The target is a ubiquinol-cytochrome c chaperone domain-containing protein from Alphaproteobacteria.

Target sequence, possibly a single domain: MLNRLFDRKPEKRRAEALYRDVVTAARAPHLYAGLGVPDTVEGRFEMIILHCALVVLTLKPVDSDPARGLSQALFDTMFDDFDAAMREMGVGDSGVGKKIRFMAQGFYGRAEALRDAIDSPDPGQLQAVLARNVFNAGPDDPRAPALALYVNSAVEALNGQGGQALLDGAAPDFPQS

The site is mostly helical, with hydrophobic patches bordered by charged side chains, and extends to the target's N-terminus. The binder is a 78-residue miniprotein with three helices and a short strand.

Starting design: DGFRFEGMSDEFQEEFKKYLEEFKELMKEFRKNPSEELLKKLDDFGERFYKFAKKYVDDEGFNHLVRFMFFYVFYFSP

All structures here are computed, and the effect of each replacement is inferred from the predicted interface rather than measured. Each trial is compared with the baseline, the best design up to that point.

## Trial 1: F23L+M27K

F23L+M27K, in helix 1, is predicted to be severely damaging. Binder Met27 lies against target Ala104 and Tyr108, whereas the lysine forms a salt bridge with target Glu112, close to the like charge of Arg115. Binder Leu23 loses the phenylalanine's faint contact with target Ile100, and the whole binder shifts. The new charge pair probably cannot repay the lost hydrophobic packing, though either replacement could be responsible.

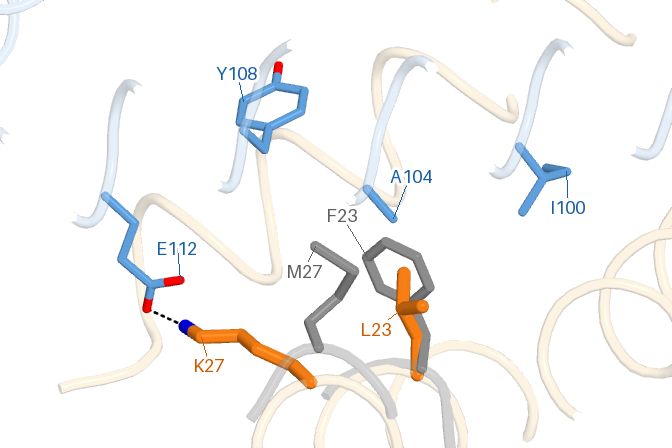
F23L+M27K, with old side chains in gray, new ones in orange, and target Ile100, Ala104, Tyr108 and Glu112 in blue. These views use one predicted model apiece and draw its polar contacts as dashes; the text goes by what most predictions agree on, which may be fewer bonds.

## Trial 2: R67H+Y75M

With R67H+Y75M in helix 3, predicted binding is essentially unchanged, and the baseline stays. Binder His67 trades the arginine's salt bridges to target Asp80 and Asp83 for hydrogen bonds to Asp76 and Asp83. Binder Met75 keeps the tyrosine's contacts with target Val56 and Lys60 but loses Arg68 and Ser71. Each may preserve enough of the original chemistry, polar in one case and hydrophobic in the other.

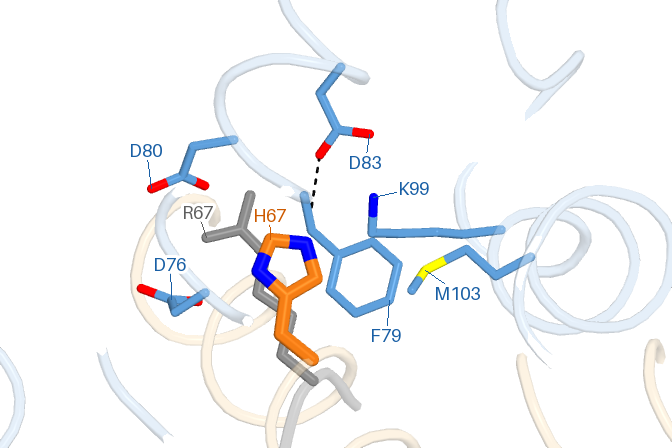
R67H with target Asp76, Phe79, Asp80 and Asp83.

## Trial 3: F71T

F71T is predicted to be neutral and is not retained. The helix 3 phenylalanine rests against target Ser71, Gln72 and Phe75. Threonine still reaches Gln72 and Phe75 and adds a hydrogen bond to Gln72, which may offset its smaller surface.

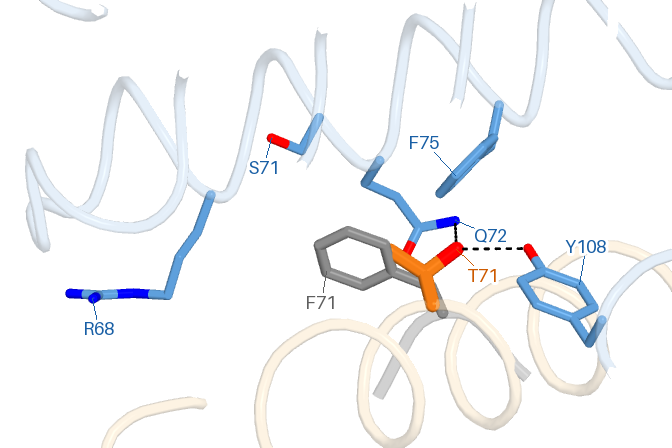
F71T beside target Ser71, Gln72 and Phe75.

## Trial 4: Y50D+Y75Q

Y50D+Y75Q is strongly disfavored by the calculation. Binder Asp50, in helix 2, still touches target Val96. Binder Gln75 keeps the backbone hydrogen bond to target Lys60 but loses the tyrosine's packing against Val56, Lys60, Arg68 and Ser71. Since the tolerated methionine retains some of that packing, its loss is a plausible cause, although the aspartate may contribute.

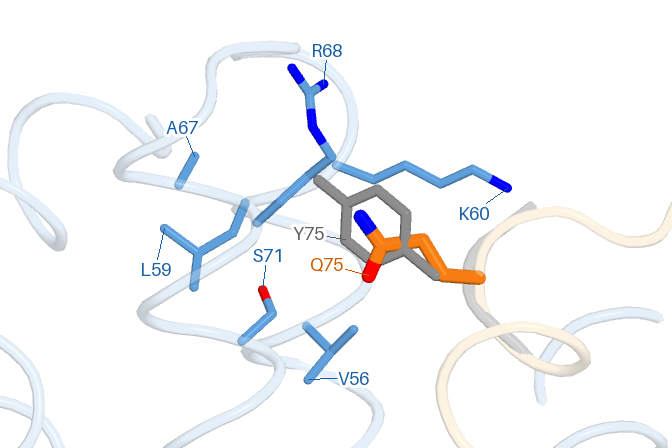
Y75Q with target Val56, Lys60, Arg68 and Ser71.

## Trial 5: F5V+E6D

F5V+E6D is predicted to be tolerated, without displacing the baseline. In the binder's strand, valine meets target Leu5 as phenylalanine does, suggesting that the ring is dispensable. In the adjoining loop, binder Asp6 settles against target Arg4, which the glutamate only grazes.

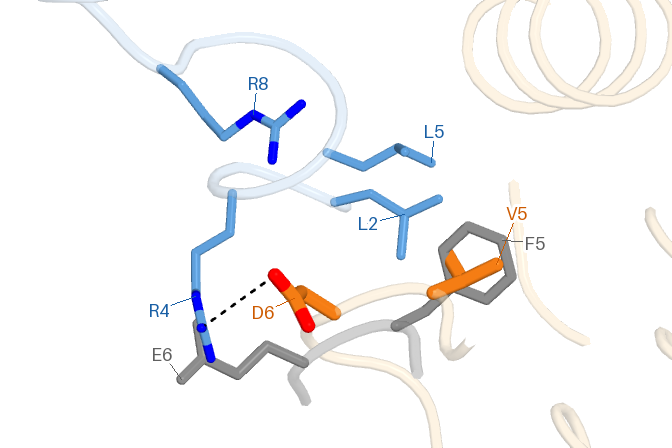
F5V+E6D near target Leu2, Arg4 and Leu5.

## Trial 6: E6R+G7N

E6R+G7N leaves predicted binding about the same and is set aside. Binder Glu6 only brushes target Asn3 and Arg4, and the arginine just skims Arg4. Neither glycine nor asparagine at binder position 7 makes a lasting contact. Such loose engagement may explain why the loop accepts a charge reversal.

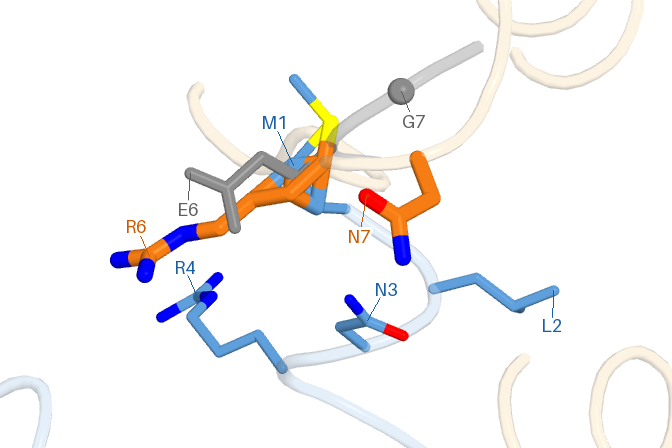
E6R+G7N alongside target Met1, Leu2, Asn3 and Arg4.

## Trial 7: Y50E

The predicted effect of Y50E is neutral, so the tyrosine stays. Glutamate maintains the contact with target Val96, presumably through its methylene groups. Tolerance of an acid here points toward Y75Q as the problem in trial 4, but does not prove it, because aspartate is shorter and less suited to a helix.

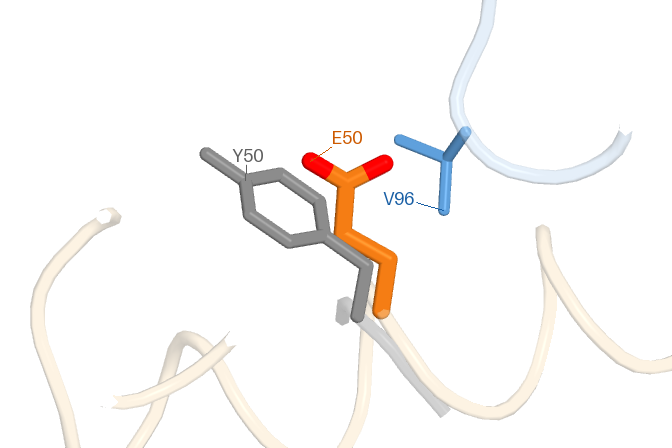
Y50E next to target Val96.

## Trial 8: F5K+E36M

Predicted binding is effectively unchanged by F5K+E36M, and neither is kept. Binder Lys5 loses the strand's contact with target Leu5, while binder Met36, in helix 2, gives up a salt bridge to target Arg101. New contacts may compensate: binder Phe3, Met8 and Gln13 now meet target Phe6, Leu5 and Leu2, respectively.

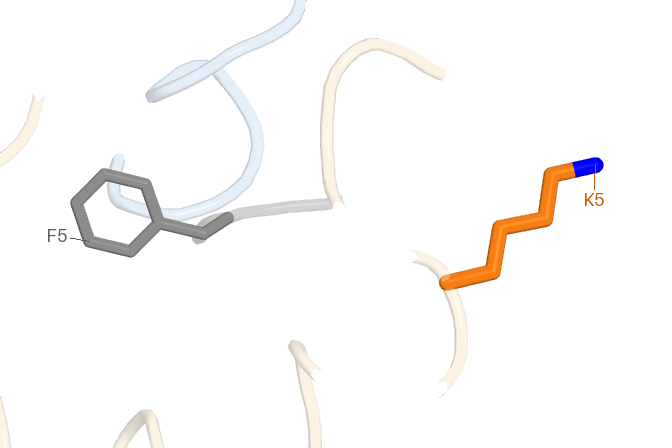
F5K, with the old binder laid onto the new pose and no target residue close enough to draw.

## Trial 9: L39V

L39V, in helix 2, is predicted to be tolerated but is not adopted. Leucine spans target Arg101 and Gln105, whereas the shorter valine reaches only Arg101. Binder Phe30 picks up target Gln105, perhaps covering the gap.

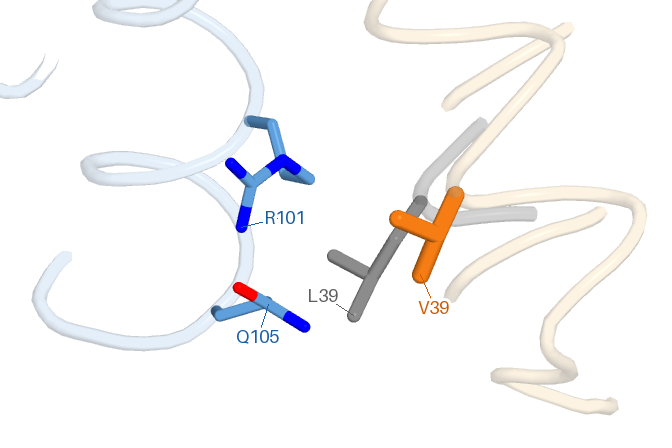
L39V with target Arg101 and Gln105.

## Trial 10: V73F+F74I

V73F+F74I, in helix 3, reduces predicted binding. Binder Phe74 occupies a pocket lined by target Ala53, Val56, Leu57, Phe75, Ala111, Glu112 and Arg115. Isoleucine keeps the backbone hydrogen bond to Arg115 but lies against target Tyr108 instead. Binder Phe73 also meets Tyr108, replacing a valine that hardly reaches the target. The vacated pocket is the likely cost, though the pair does not isolate it.

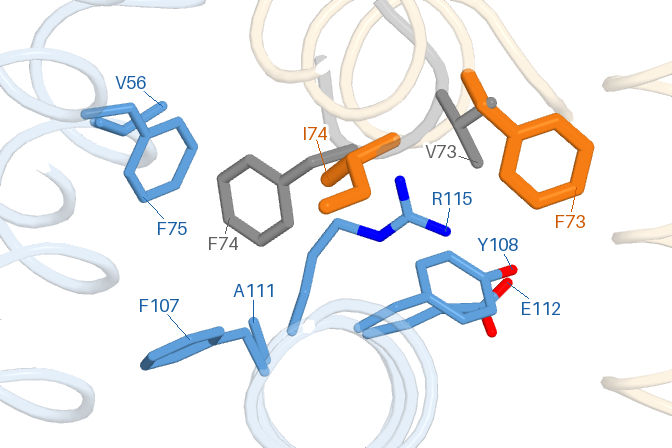
V73F+F74I among target Val56, Phe75, Tyr108, Ala111 and Arg115.

## Trial 11: G61Y

G61Y is predicted to be neutral, and the baseline stands. The helix 3 glycine has no stable target contact, while tyrosine reaches target Phe6. Elsewhere, binder Asp43 and Asn63 lose their packing against target Lys98 and Lys99, so gains and losses may cancel.

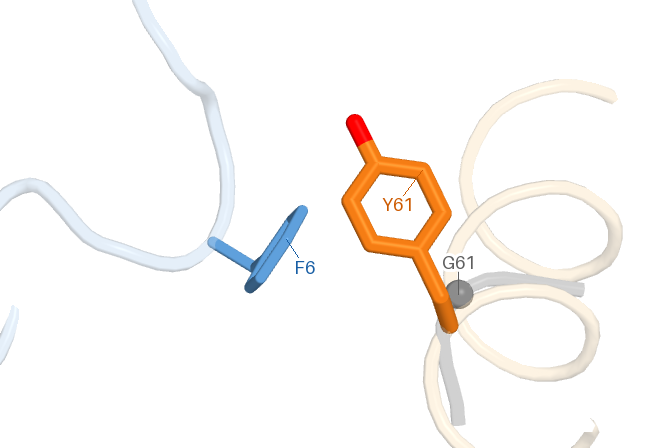
G61Y beside target Phe6.

## Trial 12: F74R

F74R is predicted to be highly deleterious. Phenylalanine fills the pocket around target Ala53, Leu57 and Phe75, but with arginine the binder cannot be placed reliably, so no new contacts can be interpreted. Burying a charge in this largely hydrophobic space is probably costly. Together with trial 10, this suggests that the pocket selects for both shape and nonpolar character.

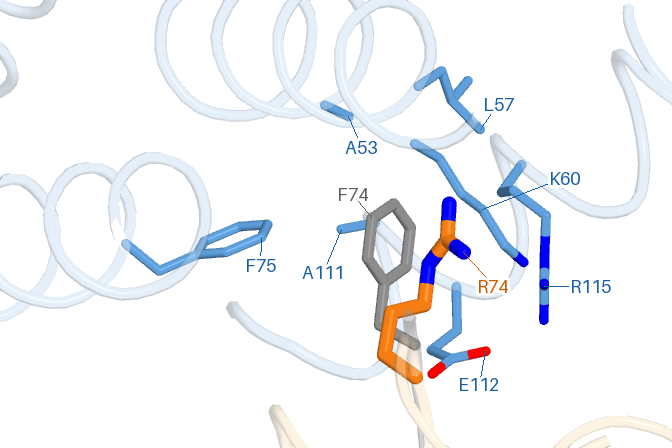
F74R with target Ala53, Leu57, Phe75, Ala111 and Arg115.

## Trial 13: E60K+V73A

E60K+V73A, in helix 3, is predicted to be beneficial, and both replacements enter the baseline. Binder position 60 has no persistent target contact before or after, and Ala73, like the valine, only grazes target Glu112 and Arg115. Among the changes elsewhere, binder Phe74 gains a backbone hydrogen bond to target Glu112, and binder Phe30 meets target Gln105. A small, helix-favoring alanine may help seat its neighbor, or lysine may improve the charge balance, but the contacts do not settle which matters.

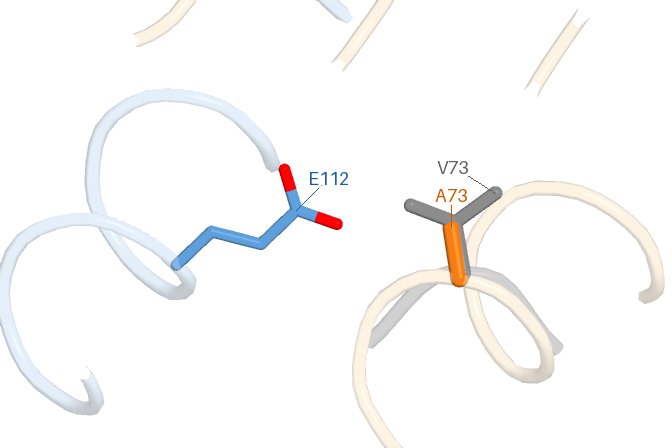
V73A near target Glu112.

## Trial 14: D58L+F70L

Against the new baseline, D58L+F70L is disfavored by the calculation. Binder loop position 58 makes no lasting target contact with either side chain. In helix 3, binder Phe70 covers target Ile100, Met103, Ala104 and Tyr108; leucine gains target Phe75 but loses Ile100 and Tyr108. Binder Phe74 also loses touch with target Ala53 and Phe75. The ring at position 70 may therefore support the neighboring pocket, although an effect of the loop replacement cannot be excluded.

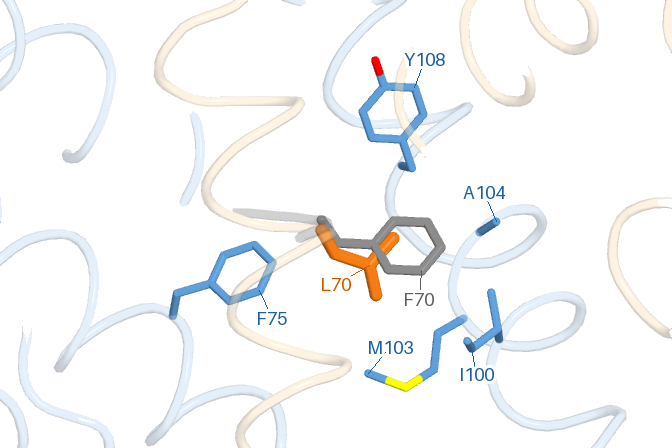
F70L with target Phe75, Ile100, Met103, Ala104 and Tyr108.

## Trial 15: R31K

Predicted binding is improved by R31K, which is carried forward. The helix 1 arginine forms salt bridges with target Glu112 and Asp116, near the like charge of Arg115. Lysine keeps the Asp116 bridge, still touches Glu112 and remains near Arg115, so its own contacts do not explain the gain. Its slimmer tip may allow closer packing nearby, as binder Met27 and Ala73 now engage target Tyr108.

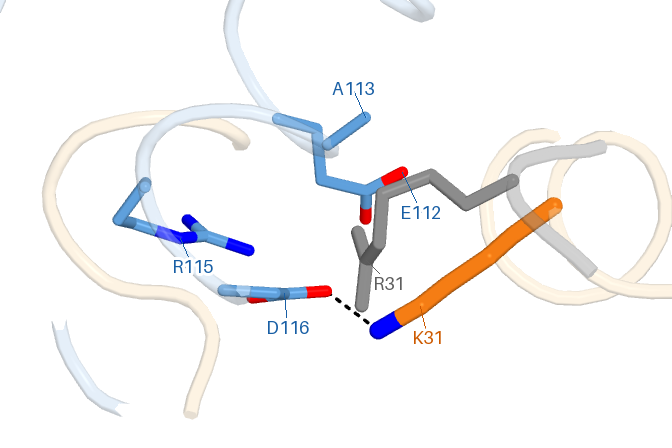
R31K with target Glu112, Arg115 and Asp116.

## Trial 16: D43E

D43E, in helix 2, is predicted to be deleterious and is dropped. Glutamate preserves the salt bridge to target Arg101 and adds packing against Gly97, Lys98 and Arg101. However, binder Leu42 and Phe45 lose contact with target Ile100. The longer side chain may nudge the helix off this hydrophobic patch, at a cost the added contacts do not recover.

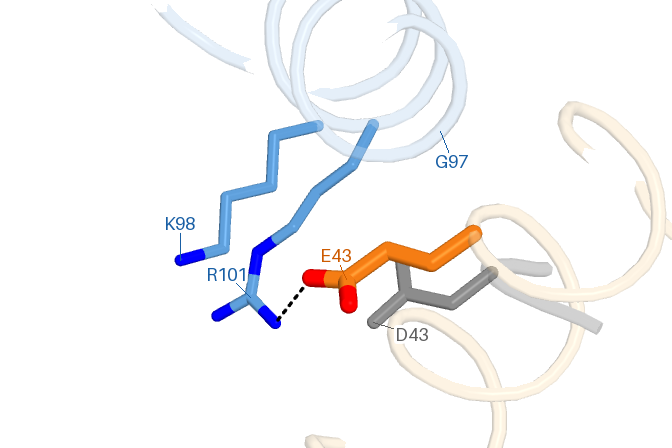
D43E beside target Gly97, Lys98 and Arg101.

## The resulting design

The best design overall carries R31K+E60K+V73A. Its predicted binding is greatly improved over the start, and its interface is modelled with confidence.

Final sequence: DGFRFEGMSDEFQEEFKKYLEEFKELMKEFKKNPSEELLKKLDDFGERFYKFAKKYVDDKGFNHLVRFMFFYAFYFSP

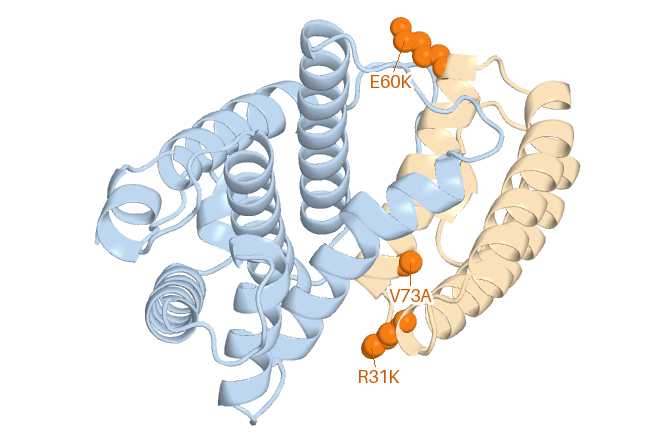
The final complex, with the target in pale blue, the binder in pale orange and the side chains changed by R31K+E60K+V73A as orange spheres.

## What the target wants from a binder

The predictions favor a hydrophobic face on binder helix 3, anchored by Phe74 in the pocket around target Ala53, Leu57 and Phe75. Paired replacements suggest also keeping an aromatic ring at binder position 70, tyrosine or methionine at 75, and a nonpolar side chain such as methionine at 27.

Around this face, the fit of a charged side chain appears to matter as well as its sign. Lysine is favored over arginine at binder position 31, opposite target Asp116. Aspartate is favored over glutamate at binder position 43, where it pairs with target Arg101 while binder Leu42 and Phe45 stay against target Ile100. Binder position 67 faces an acidic patch and accepts a hydrogen-bond donor, either arginine or histidine. Binder Lys60 and Ala73 are favored as a pair.

The binder's strand and adjoining loop, along with positions 36, 39, 61 and 71, accept the replacements tried without predicted gain. The changes to avoid, according to the predictions, are placing a charge in the pocket that holds binder Phe74 and giving up central hydrophobic packing for extra contacts at the rim.